# Nanobody variants against a Nitrosopumilus output domain-containing protein

The target is a Nitrosopumilus output domain-containing protein from Nitrosotenuis.

Target sequence, possibly a single domain: MDTENNAKRALLAFAVESTLLRMGKPVYEKVTSKLEKDYNCYIPDCQENPEFLKRVLQDIFGDAYDDIINEIRTELGEFISQKYFDDFIKTLAR

Starting nanobody, numbered sequentially along the chain: DVQLVESGGGLVQAGGSLRLSCAASGFTFSGNYMYWGRQAPGKGREWVSGIFVDGGFTHYAKSVKGRFTISRDNAKNTLYLQMNNLKPEDTALYYCARVGTGDNDSDYWGQGTQVTVSS

All structures and binding effects described here are computed predictions, not measurements.

## D107T

What happens when the binder's CDR3 aspartate D107 becomes threonine?

Result: The predicted effect is negative, so the starting design remains the parent. D107 grazes target K30, whereas the variant cannot be placed reliably on the target. Removing a negative charge near that lysine may cost a useful attraction.

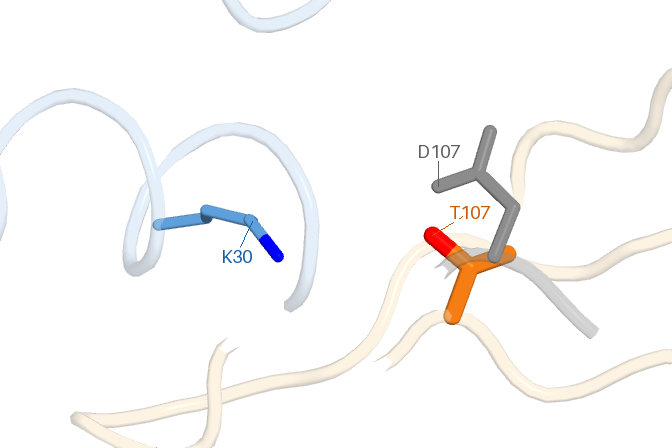
D107T beside target K30, with the old side chain gray, the new one orange and the target residue blue. In every panel, a dashed line is a polar contact in that particular model; a bond that most other predictions lack is treated as absent in the text.

## G31D

How does aspartate fare in place of glycine 31 in CDR1?

Result: The variant is superior by the score and becomes the parent. Both residues only skim target M23, G24, K25 and P26, so the contacts do not explain the gain. Longer-range attraction to K25 is one possibility.

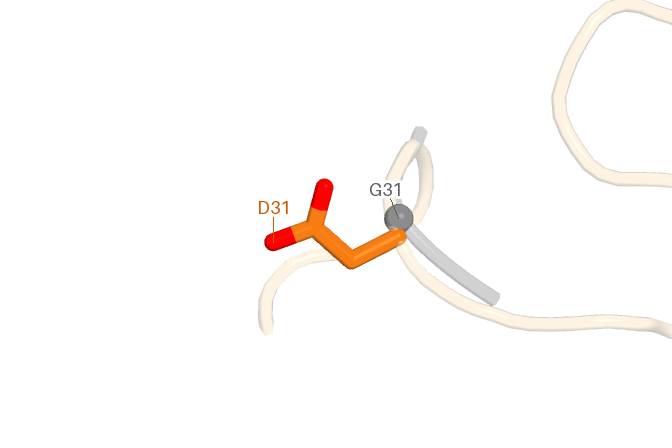
G31D, with no target residue close enough to be drawn.

## G56Y

What does tyrosine do at position 56 in CDR2?

Result: Its predicted effect is negative, and the parent stays. Neither glycine nor tyrosine makes a lasting contact here, although binder Y33 gains packing against target F61. The ring may burden the loop without finding a partner.

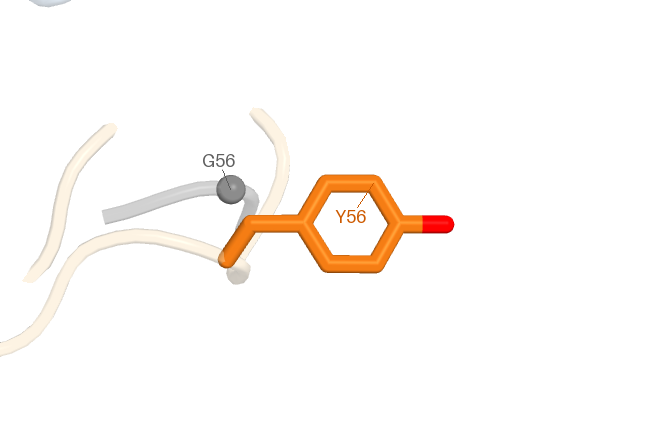
G56Y, with no target residue near enough to show.

## F57M

Can methionine stand in for CDR2's F57?

Result: The variant is far inferior by the score. F57 rests against target E71, and with methionine no dependable binding arrangement emerges. Both side chains are hydrophobic, which suggests that the flat, rigid shape of the ring matters.

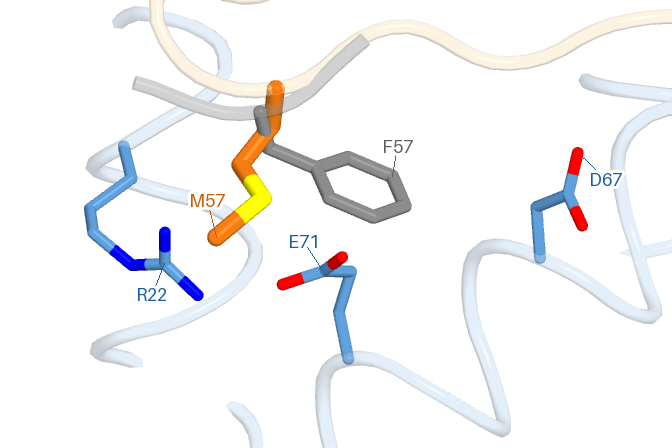
F57M with target R22, D67 and E71.

## Y33D

What follows from exchanging CDR1's Y33 for aspartate?

Result: The predicted effect is negative. Y33 packs against target M23, and their backbones share a hydrogen bond. D33 instead forms a salt bridge with target R22, and the binder sits differently. The new charge pair apparently fails to make up for the lost fit at M23.

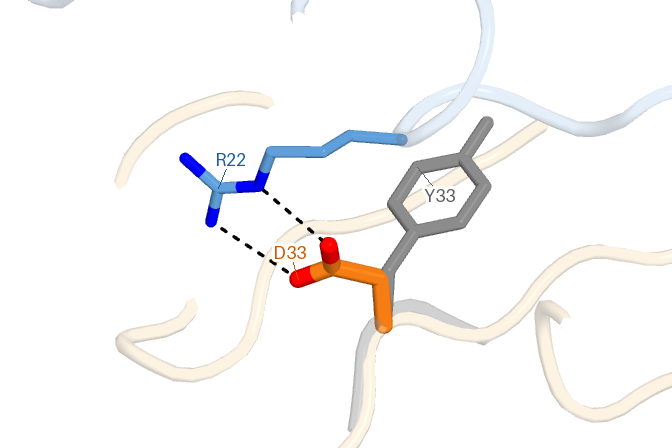
Y33D and target R22, with the old binder laid onto the new pose.

## G100Y

How does CDR3 respond to tyrosine in place of G100?

Result: By the score, this variant is far inferior. The G100 backbone hydrogen-bonds to target K30, while the tyrosine variant has no well-defined placement. A bulky residue may crowd the lysine or disfavor a backbone shape that glycine allows.

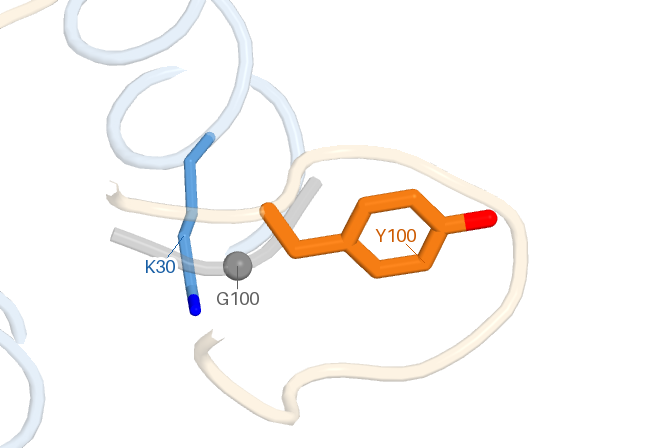
G100Y with target K30.

## H59A

What if CDR2's H59 is trimmed to alanine?

Result: The predicted effect is strongly negative. H59 lies against target D67 and hydrogen-bonds to it, and without the histidine the modelled complex becomes uncertain. Alanine's methyl group offers neither the reach nor a hydrogen-bond donor, which probably explains the loss.

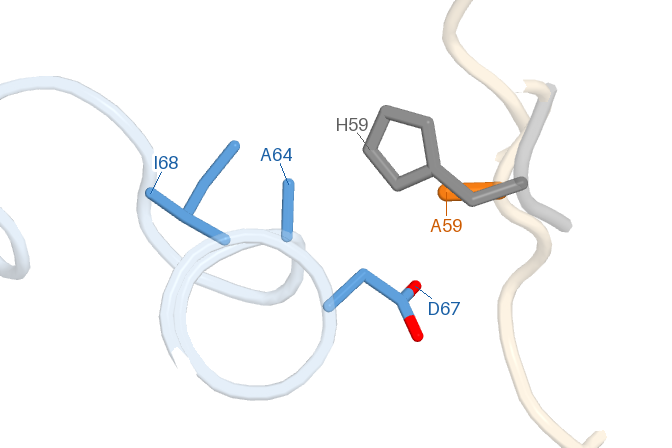
H59A with target A64, D67 and I68.

## D107F

How does phenylalanine compare with aspartate at CDR3 position 107?

Result: It is inferior by the score. The parent's D107 lightly touches target K30, and the variant lacks a trustworthy pose. A small polar residue and a large aromatic one both fall short here, pointing to the lost charge as a shared cause.

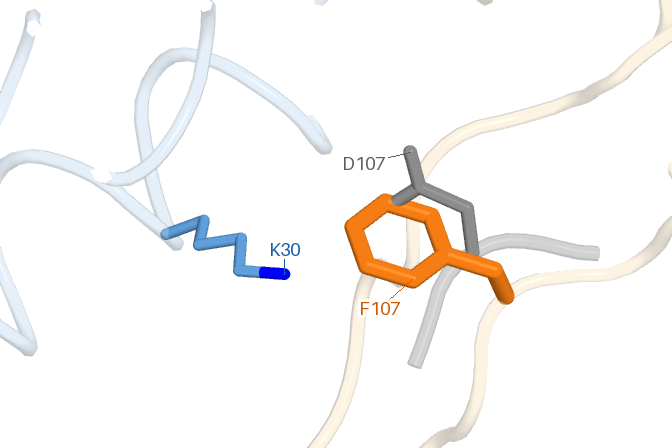
D107F and target K30, with the variant laid onto the parent's pose.

## F52L

What does leucine do in place of CDR2's F52?

Result: The mutation has a strongly negative predicted effect. F52 nestles among target T19, R22, M23 and E71, but the leucine variant finds no convincing fit. The smaller, branched side chain probably cannot cover the same surface across these helical residues.

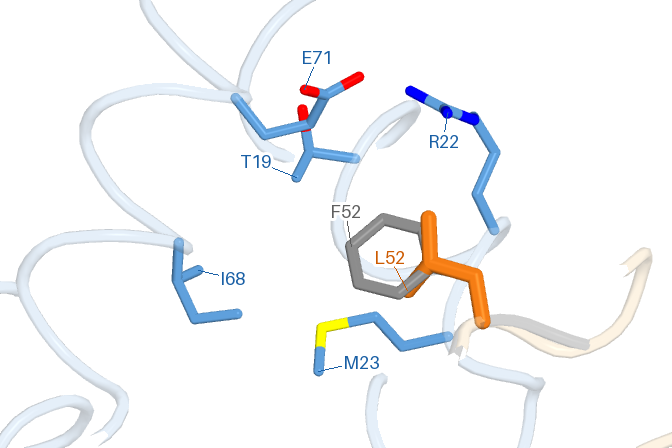
F52L laid onto the parent's pose, with target T19, R22, M23, I68 and E71.

## V99M

What happens when V99 in CDR3 becomes methionine?

Result: The variant is far inferior by the score. Valine packs against target V27, a compact hydrophobic pairing, and methionine leaves the binder's position unresolved. Its longer chain may not fit the available space.

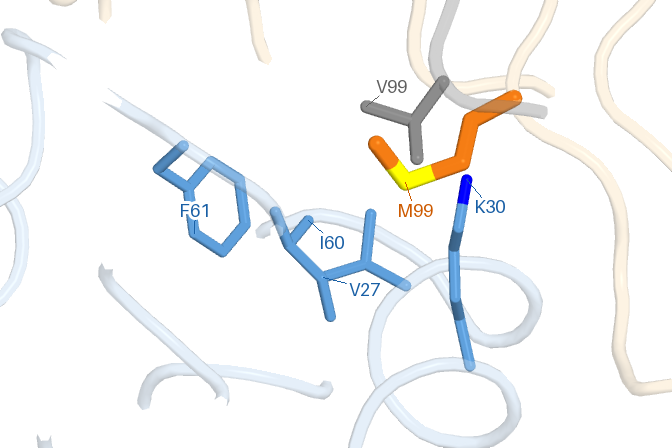
V99M with target V27, K30, I60 and F61.

## N32F

How does phenylalanine fare in place of CDR1's N32?

Result: The predicted effect is strongly negative. N32 only brushes target M23 and P26, yet the variant yields no reliable complex. The ring may disturb the loop that presents the binder's neighboring Y33.

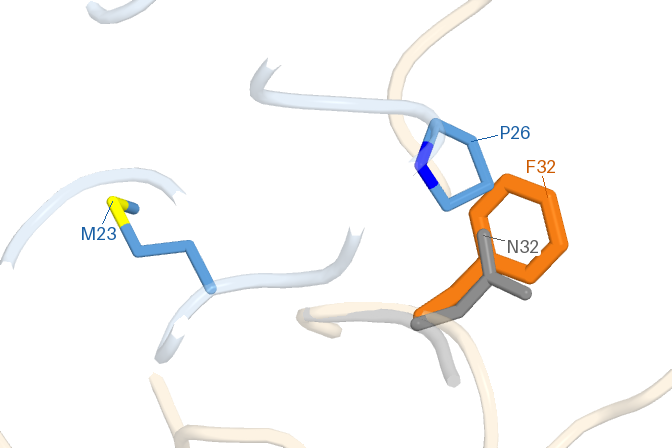
N32F with target M23 and P26.

## N32Q

What about glutamine at the same position?

Result: It is far inferior by the score. Glutamine keeps the amide and adds just one methylene, but the binding geometry becomes uncertain. Asparagine's faint contact with target M23 and P26 hardly explains this; the amide's exact position may matter within the loop.

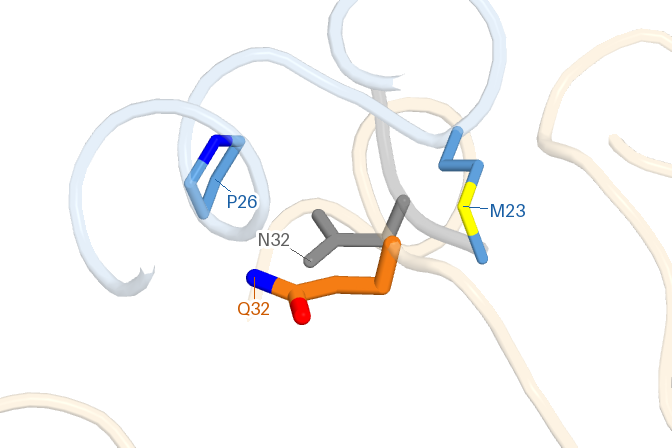
N32Q beside target M23 and P26.

## N32V

And how does valine do at position 32?

Result: The predicted effect is again strongly negative, with no settled pose to compare against N32's light touch on target M23 and P26. Valine is close to asparagine in size, so bulk alone cannot account for all three losses. A role for N32 in shaping CDR1 would fit them all.

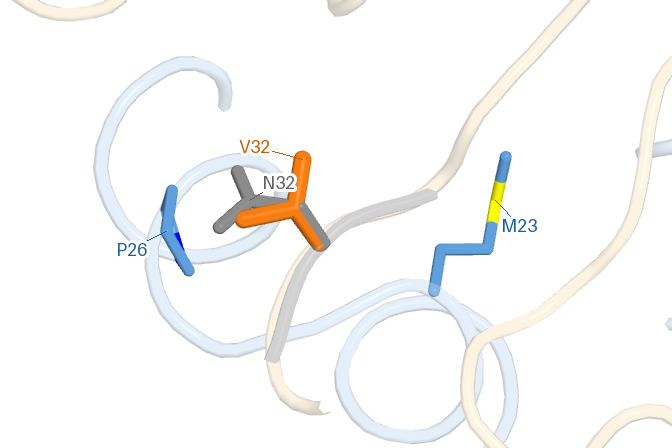
N32V laid onto the parent's pose, with target M23 and P26.

## G56S

What does serine do at position 56 in CDR2?

Result: The variant is far superior by the score, making G31D/G56S the parent. Where glycine has no persistent contact, serine hydrogen-bonds to target R22, and binder F57 gains packing against target D67. Given tyrosine's result here, the site seems to suit a small polar residue that can meet the arginine without crowding the loop.

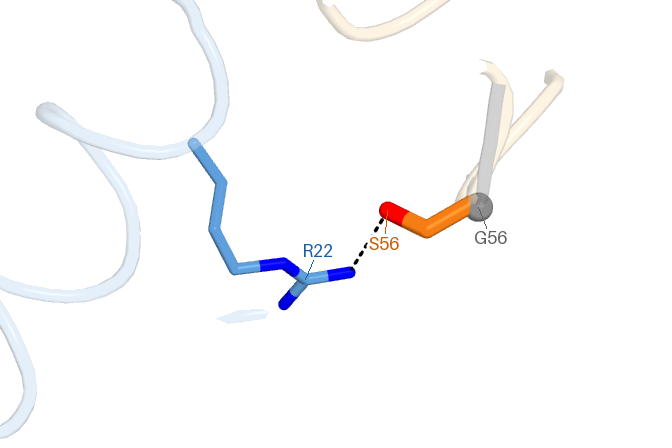
G56S with target R22.

## V53L

What if CDR2's V53 is lengthened to leucine?

Result: The predicted effect is strongly negative. V53 packs against target R22 and M23 and shares a backbone-to-backbone hydrogen bond with R22. The variant cannot be positioned with confidence, perhaps because the extra carbon prevents the close approach that this bond needs.

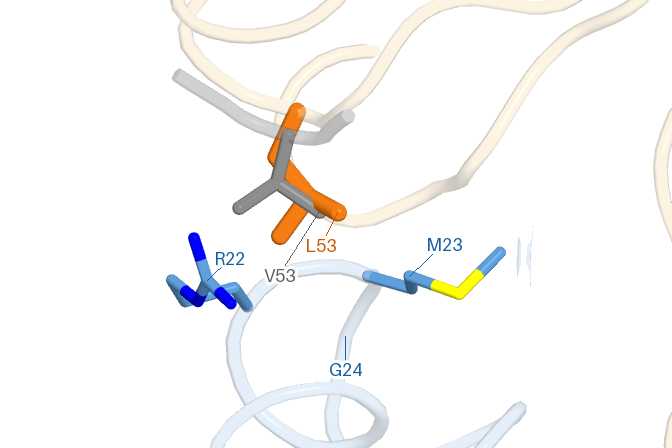
V53L with target R22, M23 and G24.

## V99M on G31D/G56S

How does methionine at CDR3 position 99 fare with S56 present?

Result: It is far inferior to this parent too, by the score. Here V99 sits against target V27 and K30, and methionine again leaves the pose in doubt. The apparent preference for a compact side chain holds in both backgrounds.

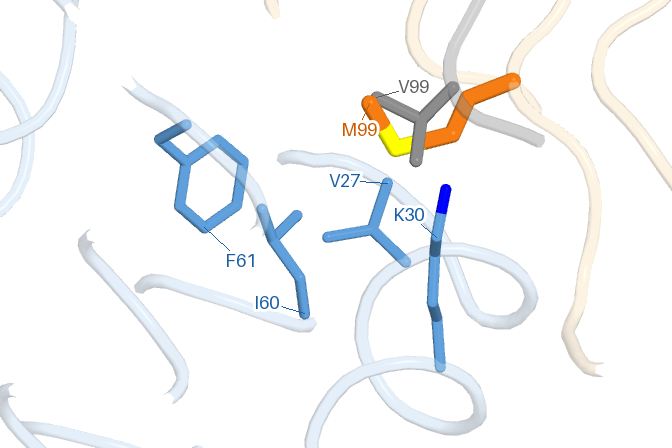
V99M beside target V27, K30, I60 and F61.

## G102A

What comes of replacing CDR3's G102 with alanine?

Result: The predicted effect is positive, and the mutation is kept. G102 has no stable contact, whereas A102 grazes target E29, K30, S33 and K37. Binder D105 gains salt bridges with target K30 and K34. Meanwhile, binder F57 loses its packing against target D67, and binder G100 loses its backbone hydrogen bond to K30. Alanine restricts backbone motion, so it may favor a loop shape that brings D105 to the lysines.

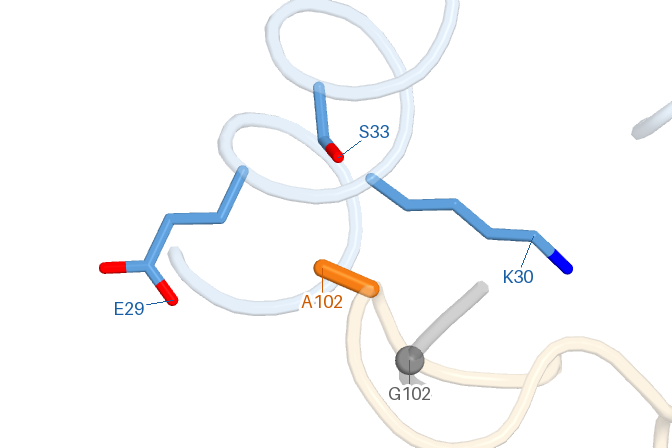
G102A with target E29, K30 and S33.

## G31D/G56S/G102A

The best design of the series carries G31D/G56S/G102A and is far superior to the start by the score.

Its sequence: DVQLVESGGGLVQAGGSLRLSCAASGFTFSDNYMYWGRQAPGKGREWVSGIFVDGSFTHYAKSVKGRFTISRDNAKNTLYLQMNNLKPEDTALYYCARVGTADNDSDYWGQGTQVTVSS

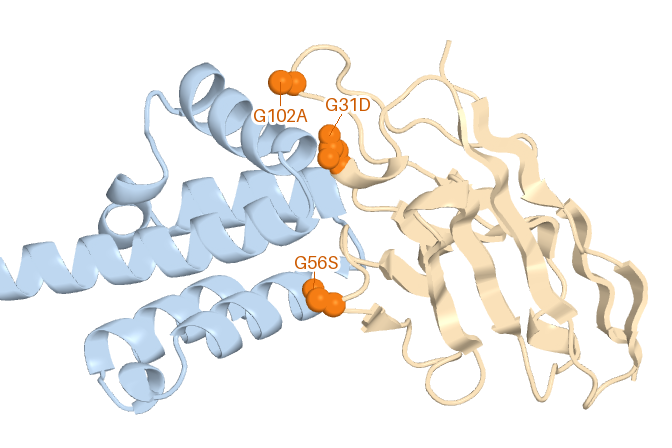
The whole final complex, with the target pale blue, the binder pale orange and side chains that differ from the start as orange spheres.

## What does this target want from a binder?

The predictions favor a close fit around target R22 and M23. Binder Y33 and V53 supply packing and backbone hydrogen bonds, F52 lays an aromatic ring across these residues and target I68 and E71, and the small, polar S56 hydrogen-bonds to R22. Nearby, the models favor an aromatic F57 against target E71 and a hydrogen-bonding H59 at target D67. Framework W47 covers target D63 and A64, though no variant tests it.

In CDR3, the predictions favor compact V99 against target V27, glycine at 100, alanine at 102 and acidic residues near the target's lysines. Binder D105 pairs with K30 and K34, despite lying near the like charge of target D59, and D107 outranks both neutral replacements. In CDR1, aspartate is preferred at 31 and asparagine at 32, although neither makes much contact.

The changes to avoid, for predicted binding, are lengthening the valines at 53 and 99, putting tyrosine at 56 or 100, removing the rings at 33, 52, 57 or 59, and replacing N32 or D107. The favorable mutations all put a small side chain on a loop glycine while leaving the main packing residues in place.